# Mutating a minibinder against the acetylase RimI

The target is ribosomal protein S18 acetylase RimI, from Actinomycetes.

Target sequence: MCASFHVRDYRDADAASWLRCRLLSFFPTDYYDDVVTRRPSYGAPALRRVAAVGGEVVGLLDATISPPRSTIEVLAVHPDHQRRGVAGALLAGVVDELRPHGVRELDAWTREDTAANAWYRASGFTEQFSYLHVYKDSSDDGQGFTCPEGLTGPFIAFCQAPRELEASVRARFHRVYVCRQYVRAL

Starting binder sequence: MRETRTVEYDGERFTVEIDDDGTAEVFDEDGNLIVTLTDDVTDPDDIVIIVYETENGNYVVMVYRKKR

The predicted pose of the binder on its target:
Amino acid sequence: MCASFHVRDYRDADAASWLRCRLLSFFPTDYYDDVVTRRPSYGAPALRRVAAVGGEVVGLLDATISPPRSTIEVLAVHPDHQRRGVAGALLAGVVDELRPHGVRELDAWTREDTAANAWYRASGFTEQFSYLHVYKDSSDDGQGFTCPEGLTGPFIAFCQAPRELEASVRARFHRVYVCRQYVRAL
Amino acid sequence: MRETRTVEYDGERFTVEIDDDGTAEVFDEDGNLIVTLTDDVTDPDDIVIIVYETENGNYVVMVYRKKR
């Protein structure tokens, strides 16, 4: 059985379905704990697209516009609707609309998930930059972190490191991701 | 019970939402999620959260405890 989907602008009535789609899509990924209870707002103009089957959101793409670049802030496809061209249709629609805004490049950032990285490469994106996202929890060695006077720790941290330090960073911290910037021309 | 804090760096304000299970979500002043921290934020009254932006536009989040 093949359900048709329609790409259109996000509507306020989509809010619950959009959040559900995002949550289910991120759960099996390096973004498993990236959970929001409200749709993010942006400090820049943004295109906000959904793919819908009836009233249900099955794909979503938000892209901010800061010419000459646009950034994909979120791209997700509902796990029950994958491999049906949903992400490609969302991307094509956004690319078509970005051109009048003076945008020449589109970028996105993603961690290590194999499917996401493969999709960006197949969609005409090229890795332009990478660096490390580093989480510290209480079990990780705190050597090298500064601690302001009057405090102890840090017992939790999120920070970054240059890609060339990957081996040493992974030896110290349990939760480390290469984060890649993918760029394509419009 | 969810708690909300405001922290500042270099004139920019950040919102930190802390859930009872120790999850902390950090938002910039436009409401964009910067990062979710999922462990060990269990006593919000004795913690200090510092958020700052690097030259490259990345955010660093550090969570400390106050000395007694």
């Amino acid at each position: 059985m093949c359900a048709s989907f329609h790409v259109r602008d996000y509507r306020d009535a989509d809010a619950a379905s959009w959040l559900r789609c995002r949550l289910l899509s991120f759960f099996p990924t390096d973004y498993y704990d990236d959970v929001v209870t409200r749709r993010p707002s942006y400090g820049a103009p943004a295109l906000r697209r959904v793919a819908a089957v009836g009233g249900e959101v099955v794909g979503l793409l938000d892209a901010t516009i800061s010419p000459p670049r646009s950034t994909i802030e979120v791209l997700a496809v509902h796990p029950d609707h994958q491999r049906r061209g949903v992400a490609g249709a969302l991307l094509a629609g956004v690319v078509d609309e970005l051109r009048p805004h003076g945008v020449r490049e589109l970028d996105a950032w993603t961690r290590e998930d194999t499917a996401a990285n493969a999709w960006y490469r197949a969609s005409g994106f090229t890795e332009q930059f990478s660096y490390l996202h580093v989480y510290k929890d209480s079990s990780d060695d705190g050597q090298g972190f500064t601690c302001p006077e009057g405090l102890t720790g840090p017992f939790i941290a999120f920070c970054q490191a240059p890609r060339e330090l990957e081996a040493s960073v992974r030896a110290r911290f349990h939760r480390v991701y290469v984060c890649r910037q993918y760029v394509r021309a419009l | 019970m969810r708690e909300t804090r405001t922290v500042e760096y270099d004139g920019e304000r950040f919102t930190v939402e802390i859930d009872d299970d120790g999850t902390a979500e950090v938002f910039d002043e436009d409401g964009n999620l910067i990062v979710t921290l999922t462990d060990d934020v269990t006593d919000p009254d004795d913690i200090v959260i510092i958020v700052y932006e690097t030259e490259n536009g990345n955010y660093v989040v550090m969570v400390y405890r106050k000395k007694r």

Every structure and effect described here is a computed prediction about the binding interface, not a measurement.

## N32->D + V61->I + K66->R

What do three conservative mutations do together?

Binder loop residue N32 rests against the target's Y42, strand residue V61 shares backbone hydrogen bonding with the target's F158, and loop residue K66 only grazes target G150 and L151. Predicted affinity is much lower, so the starting binder remains the working design. The variant has no reliable placement on the target, and no single mutation can be blamed.

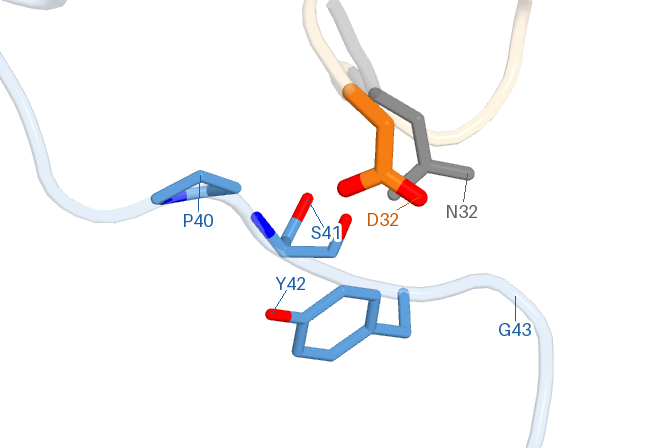
N32->D near target P40, S41, Y42 and G43, overlaid on the earlier pose, with the old side chain gray, the new one orange and target residues blue. Throughout, dashed lines are the polar contacts of just the one model drawn; a bond that most other predictions lack is treated as absent in the text.

## R2->K + V61->F + K67->E

How does an aromatic ring in the strand fare alongside two loop changes?

Binder R2 hardly reaches target T37, and V61 pairs with target F158. Binder K67 lies along target G150, L151 and T152, bonding backbone to backbone with G150. This combination has far lower predicted affinity and is dropped. No dependable pose emerges, leaving the added bulk, the charge reversal and the change at position 2 unseparated.

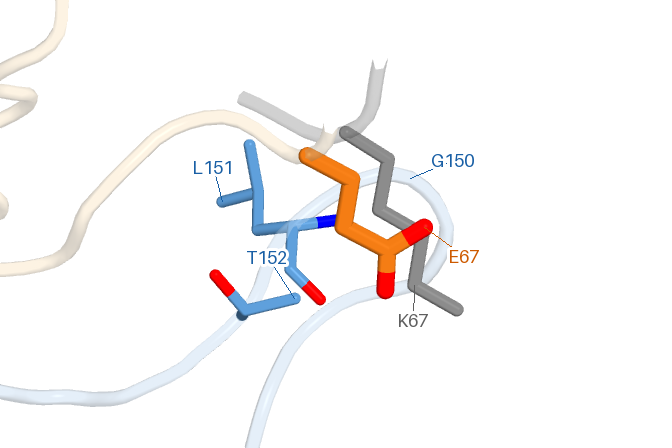
K67->E beside target G150, L151 and T152, overlaid on the earlier pose.

## N58->Q

What happens when this amide gains a carbon?

Binder strand residue N58 hydrogen-bonds to the target's Y131 and touches its Q160. Predicted affinity is lower with glutamine, so asparagine stays. Q58 contacts target Q160, A161 and P162 but loses the Y131 bond. Elsewhere, bonds to target S41 and D33 disappear, others form, and binder R2 approaches the like-charged target R38. The cost may come from this wider rearrangement.

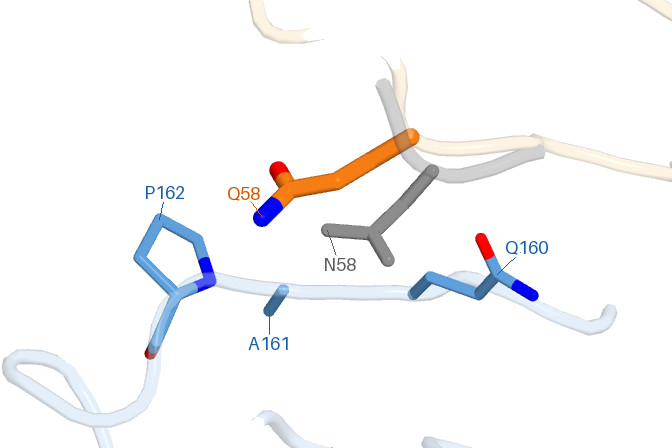
N58->Q with target Q160, A161 and P162, the old binder overlaid on the new pose.

## V61->M + V63->W + K67->S

What comes of enlarging two strand residues and shortening a loop residue?

Binder V61 pairs with target F158, V63 both pairs with and packs against target F155 and I156, and K67 runs along target G150 to T152. The variant is set aside with much lower predicted affinity. It finds no convincing pose. Crowding between the paired strands is plausible, though the serine could also contribute.

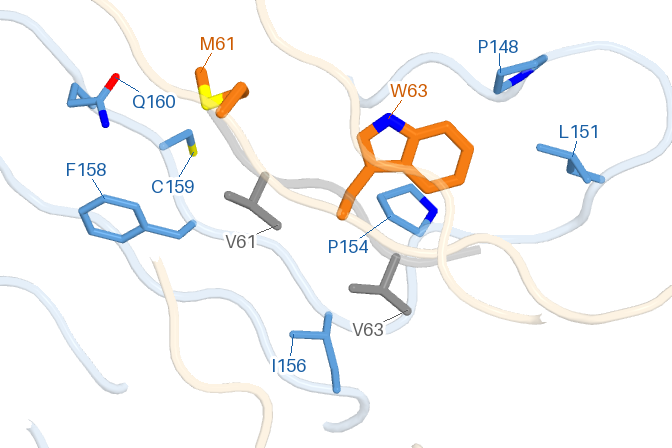
V63->W and V61->M overlaid on the earlier pose, among target residues including P154, I156, F158 and C159.

## V63->L

How does leucine compare with valine here?

Binder V63 sits against the target's F155 and I156 and hydrogen-bonds to their backbone. Predicted affinity is higher, and this variant becomes the working design. L63 has the same partners and bonds, so the contacts do not explain the gain. Its longer side chain may fit this hydrophobic patch more closely.

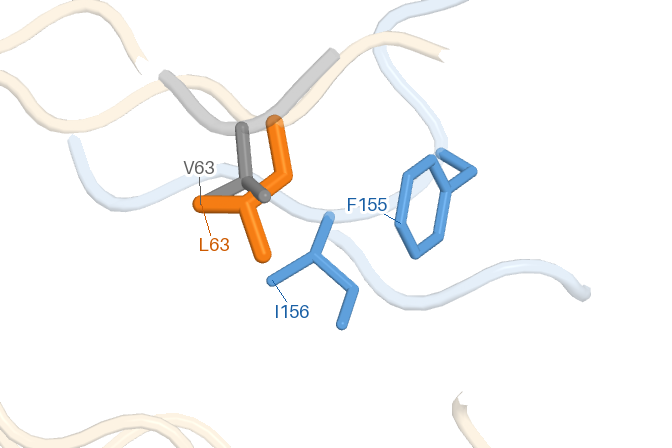
V63->L against target F155 and I156.

## L33->I + V41->M + K67->L

What do three hydrophobic substitutions in the loops do?

In the working design, binder L33 touches target D34 and V36, V41 skims target F155 and I156, and K67 lines target G150 to T152. Predicted affinity is far lower, and the mutations are not kept. M41 reaches F155 and L67 retains the lysine's contacts, but I33 has no lasting partner. Binder V35 also leaves target Y135, and binder R2 meets target R38. Lost packing and charge repulsion could both matter.

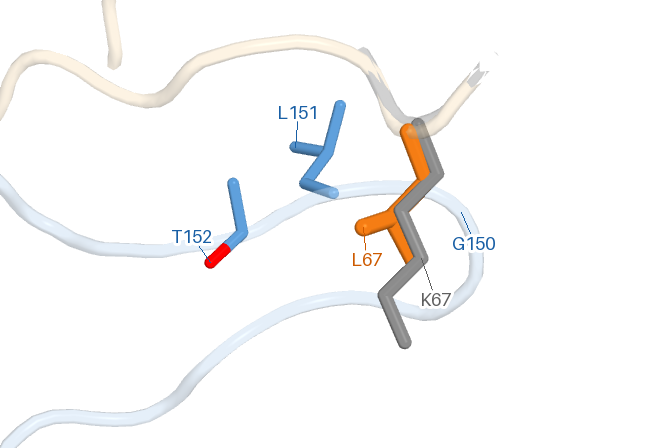
K67->L with target G150, L151 and T152, the old binder overlaid on the new pose.

## T38->Y + D39->P + L63->V

What if two loop residues change while position 63 returns to valine?

Binder T38 has no consistent target contact in the working design. D39 touches target D137 and I156 and hydrogen-bonds to S138, while L63 sits on target F155 and I156. Together the mutations give higher predicted affinity, and all three enter the working design.

Y38 packs against target D33 and hydrogen-bonds to its backbone. P39 lies on target F155 and I156, and V63 keeps the leucine's contacts. Binder Y59 gains backbone pairing with target Q160, while contacts with target V36 and S41 fade. Tyrosine offers more reach than threonine, and proline replaces an acid next to the acidic D137 with a rigid, nonpolar ring. Either could help, but neither is tested alone.

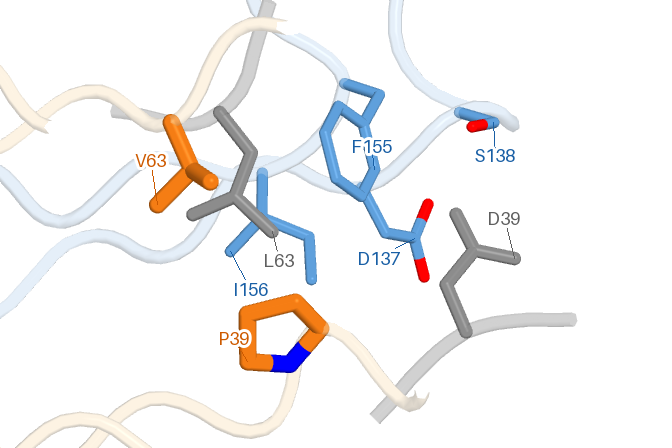
L63->V and D39->P near target D137, S138, F155 and I156.

## I34->Y

How does an aromatic side chain do next to the target's F158?

Binder strand residue I34 packs against that phenylalanine. With tyrosine, predicted affinity is lower, so isoleucine is retained. Y34 touches both F158 and target Q160, but binder N58 loses Q160 and A161, and binder Y59 loses its backbone pairing with Q160. The larger ring seems to gain its contact by displacing that end of the paired strand.

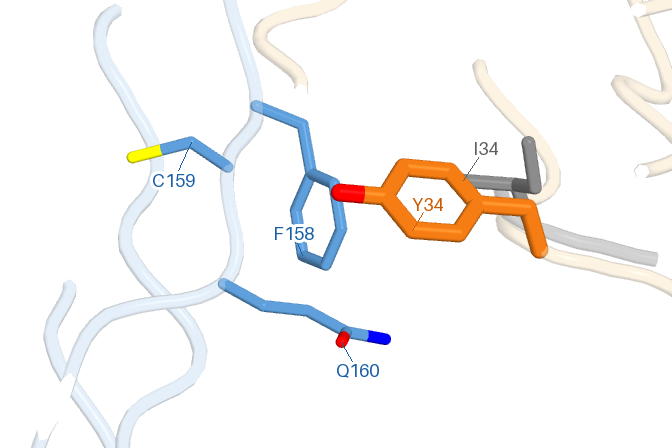
I34->Y beside target F158, C159 and Q160.

## N58->H

What does a polar ring do at position 58?

Binder N58 now touches target Q160 and A161, without its original bond to Y131. Predicted affinity is about the same, and the working design keeps asparagine. H58 adds contacts with target Y131 and P162. As with glutamine, reaching more residues brings no benefit, perhaps because these contacts lie at the rim of the interface.

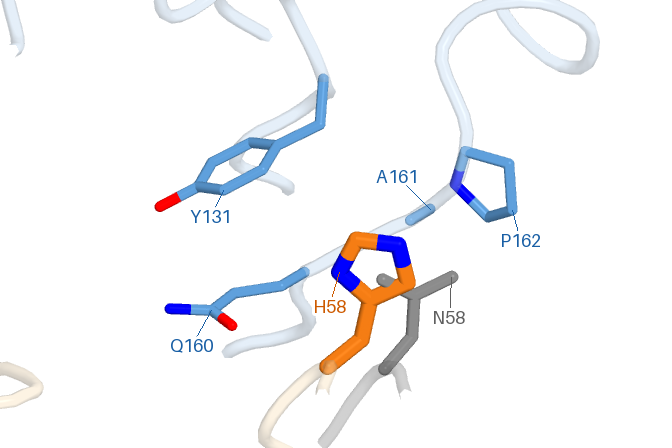
N58->H with target Y131, Q160, A161 and P162.

## L37->Q

What follows from a polar side chain of similar size?

Binder strand residue L37 nestles against the target's Y135, I156 and F158. Glutamine leaves predicted affinity much lower and is rejected. The variant has no trustworthy pose. An amide among these largely nonpolar side chains would probably shed water without finding replacement hydrogen bonds, suggesting that leucine serves as a hydrophobic anchor.

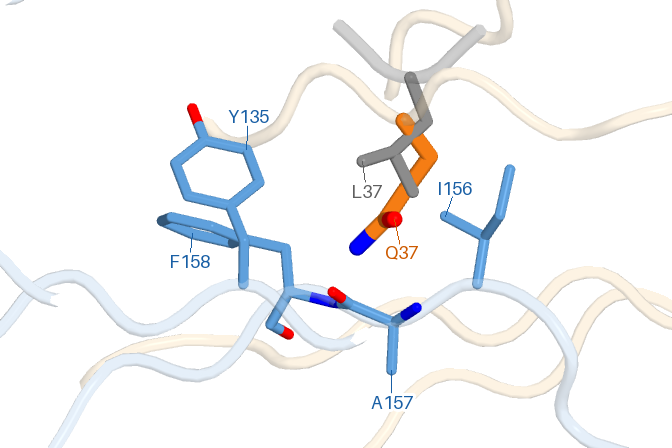
L37->Q overlaid on the earlier pose, near target Y135, I156, A157 and F158.

## V63->I

What does one extra carbon on this valine do?

Binder V63 again pairs with and rests on target F155 and I156. Isoleucine gives lower predicted affinity, so valine stays. The contacts are unchanged and offer no explanation. Leucine, an isomer, is favored over valine in the starting design, so size alone is an unlikely cause. Branching may matter, as may the mutated loop that now shares this patch.

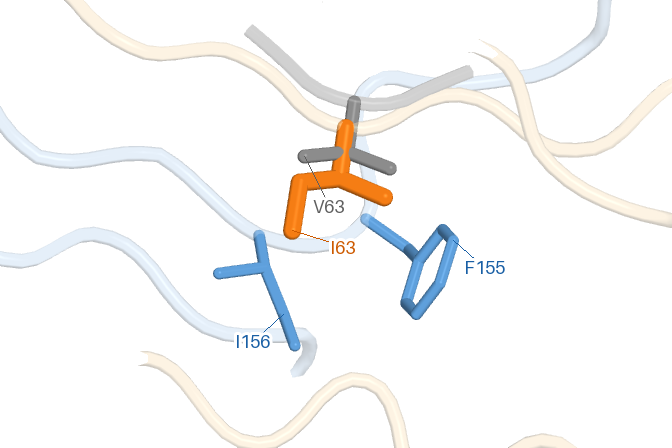
V63->I against target F155 and I156.

## Y38->E + V63->I + Y64->R

What happens when two tyrosines become charged and position 63 takes isoleucine?

Binder Y38 holds target D33, and V63 meets target F155 and I156. Binder strand residue Y64 hydrogen-bonds to the backbone of target T146 and packs along C147, P148 and L151 to P154. Predicted affinity is far lower, and the working design stands. No credible pose remains. Isoleucine already carries a cost alone, E38 might repel D33, and R64 may poorly replace a ring in that mostly nonpolar loop, but their shares are unknown.

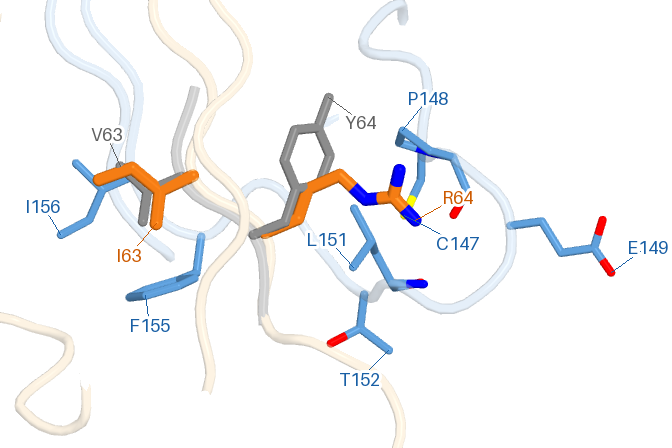
Y64->R and V63->I overlaid on the earlier pose, near target residues including C147, P148, L151, F155 and I156.

## I50->L

Does branching matter at position 50?

Binder strand residue I50 touches the target's P148. The swap leaves predicted affinity essentially unchanged and is not adopted. L50 only brushes the proline, which suggests that this contact contributes little.

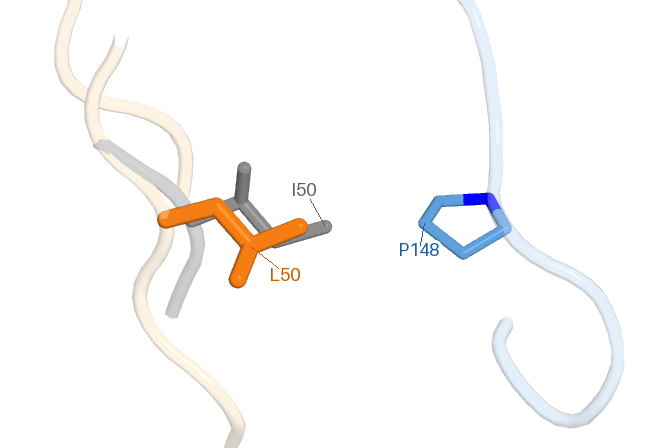
I50->L beside target P148.

## N58->S + V61->N + Y64->F

How do three mutations along the pairing strand combine?

Binder N58 touches target Q160 and A161, V61 pairs with target F158, and Y64 fills the target loop while bonding to T146. The result is much lower predicted affinity, and none is carried forward. The variant lacks a reliable pose. Phenylalanine has no hydroxyl to offer T146, and asparagine favors strands less than valine does, but no individual cause is established.

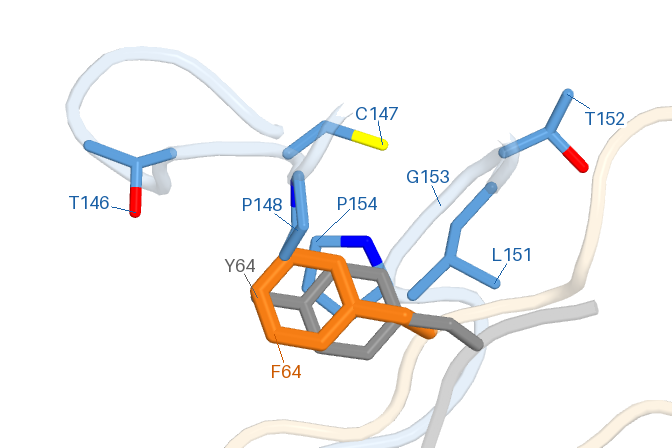
Y64->F overlaid on the earlier pose, with target T146, C147, P148 and L151 to P154.

## V61->E

What does a charge do in the middle of the pairing strand?

Binder V61 meets target F158 through backbone hydrogen bonding. With glutamate, predicted affinity is far lower, so valine remains. No well-defined pose is found. Glutamate has the same backbone groups, which points to the side chain: compact, nonpolar valine may support the strand's shape and fit. Every other variant that replaces V61 also loses its pose, though only this one isolates the position.

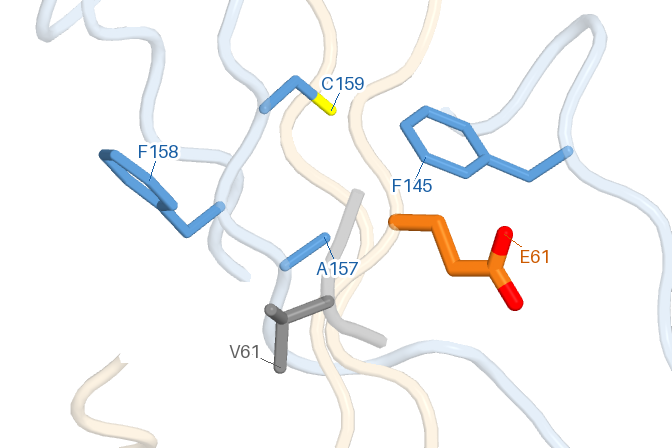
V61->E overlaid on the earlier pose, near target F145, A157, F158 and C159.

## The final design

The best design overall comes from T38->Y + D39->P + L63->V. Because position 63 returns to valine, it differs from the start only by T38->Y + D39->P. Its predicted affinity is much higher than the starting binder's, and its interface is modelled with confidence.

Final sequence: MRETRTVEYDGERFTVEIDDDGTAEVFDEDGNLIVTLYPDVTDPDDIVIIVYETENGNYVVMVYRKKR

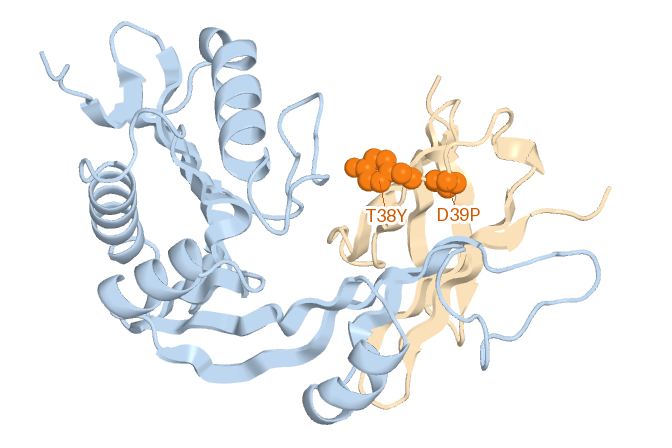
The whole final complex, with the target pale blue, the binder pale orange and the side chains that differ from the start as orange spheres.

## What does this target want from a binder?

The predictions favor a binder that extends the target's sheet, with binder Y59, V61, V63, R65 and K67 making backbone hydrogen bonds along target Q160 to G150. Valine is the safest choice at 61. Position 63 suits valine, or leucine in the starting context, while isoleucine is disfavored.

Beside that strand, the models favor nonpolar side chains against target Y135, F155, I156 and F158, especially binder L37, supported by I34, V35 and I47. Binder Y38 and P39 are favored as a pair, reaching target D33 and the F155 and I156 patch. Binder M62 packs against target F145 and P154, and Y64 fills the loop from T146 to P154, although neither is mutated alone.

Binder position 50 tolerates leucine and position 58 histidine, without predicted gain. The predictions argue against glutamine at 37 or 58, glutamate at 61, and tyrosine at 34, whose added contact comes with a loss of strand pairing.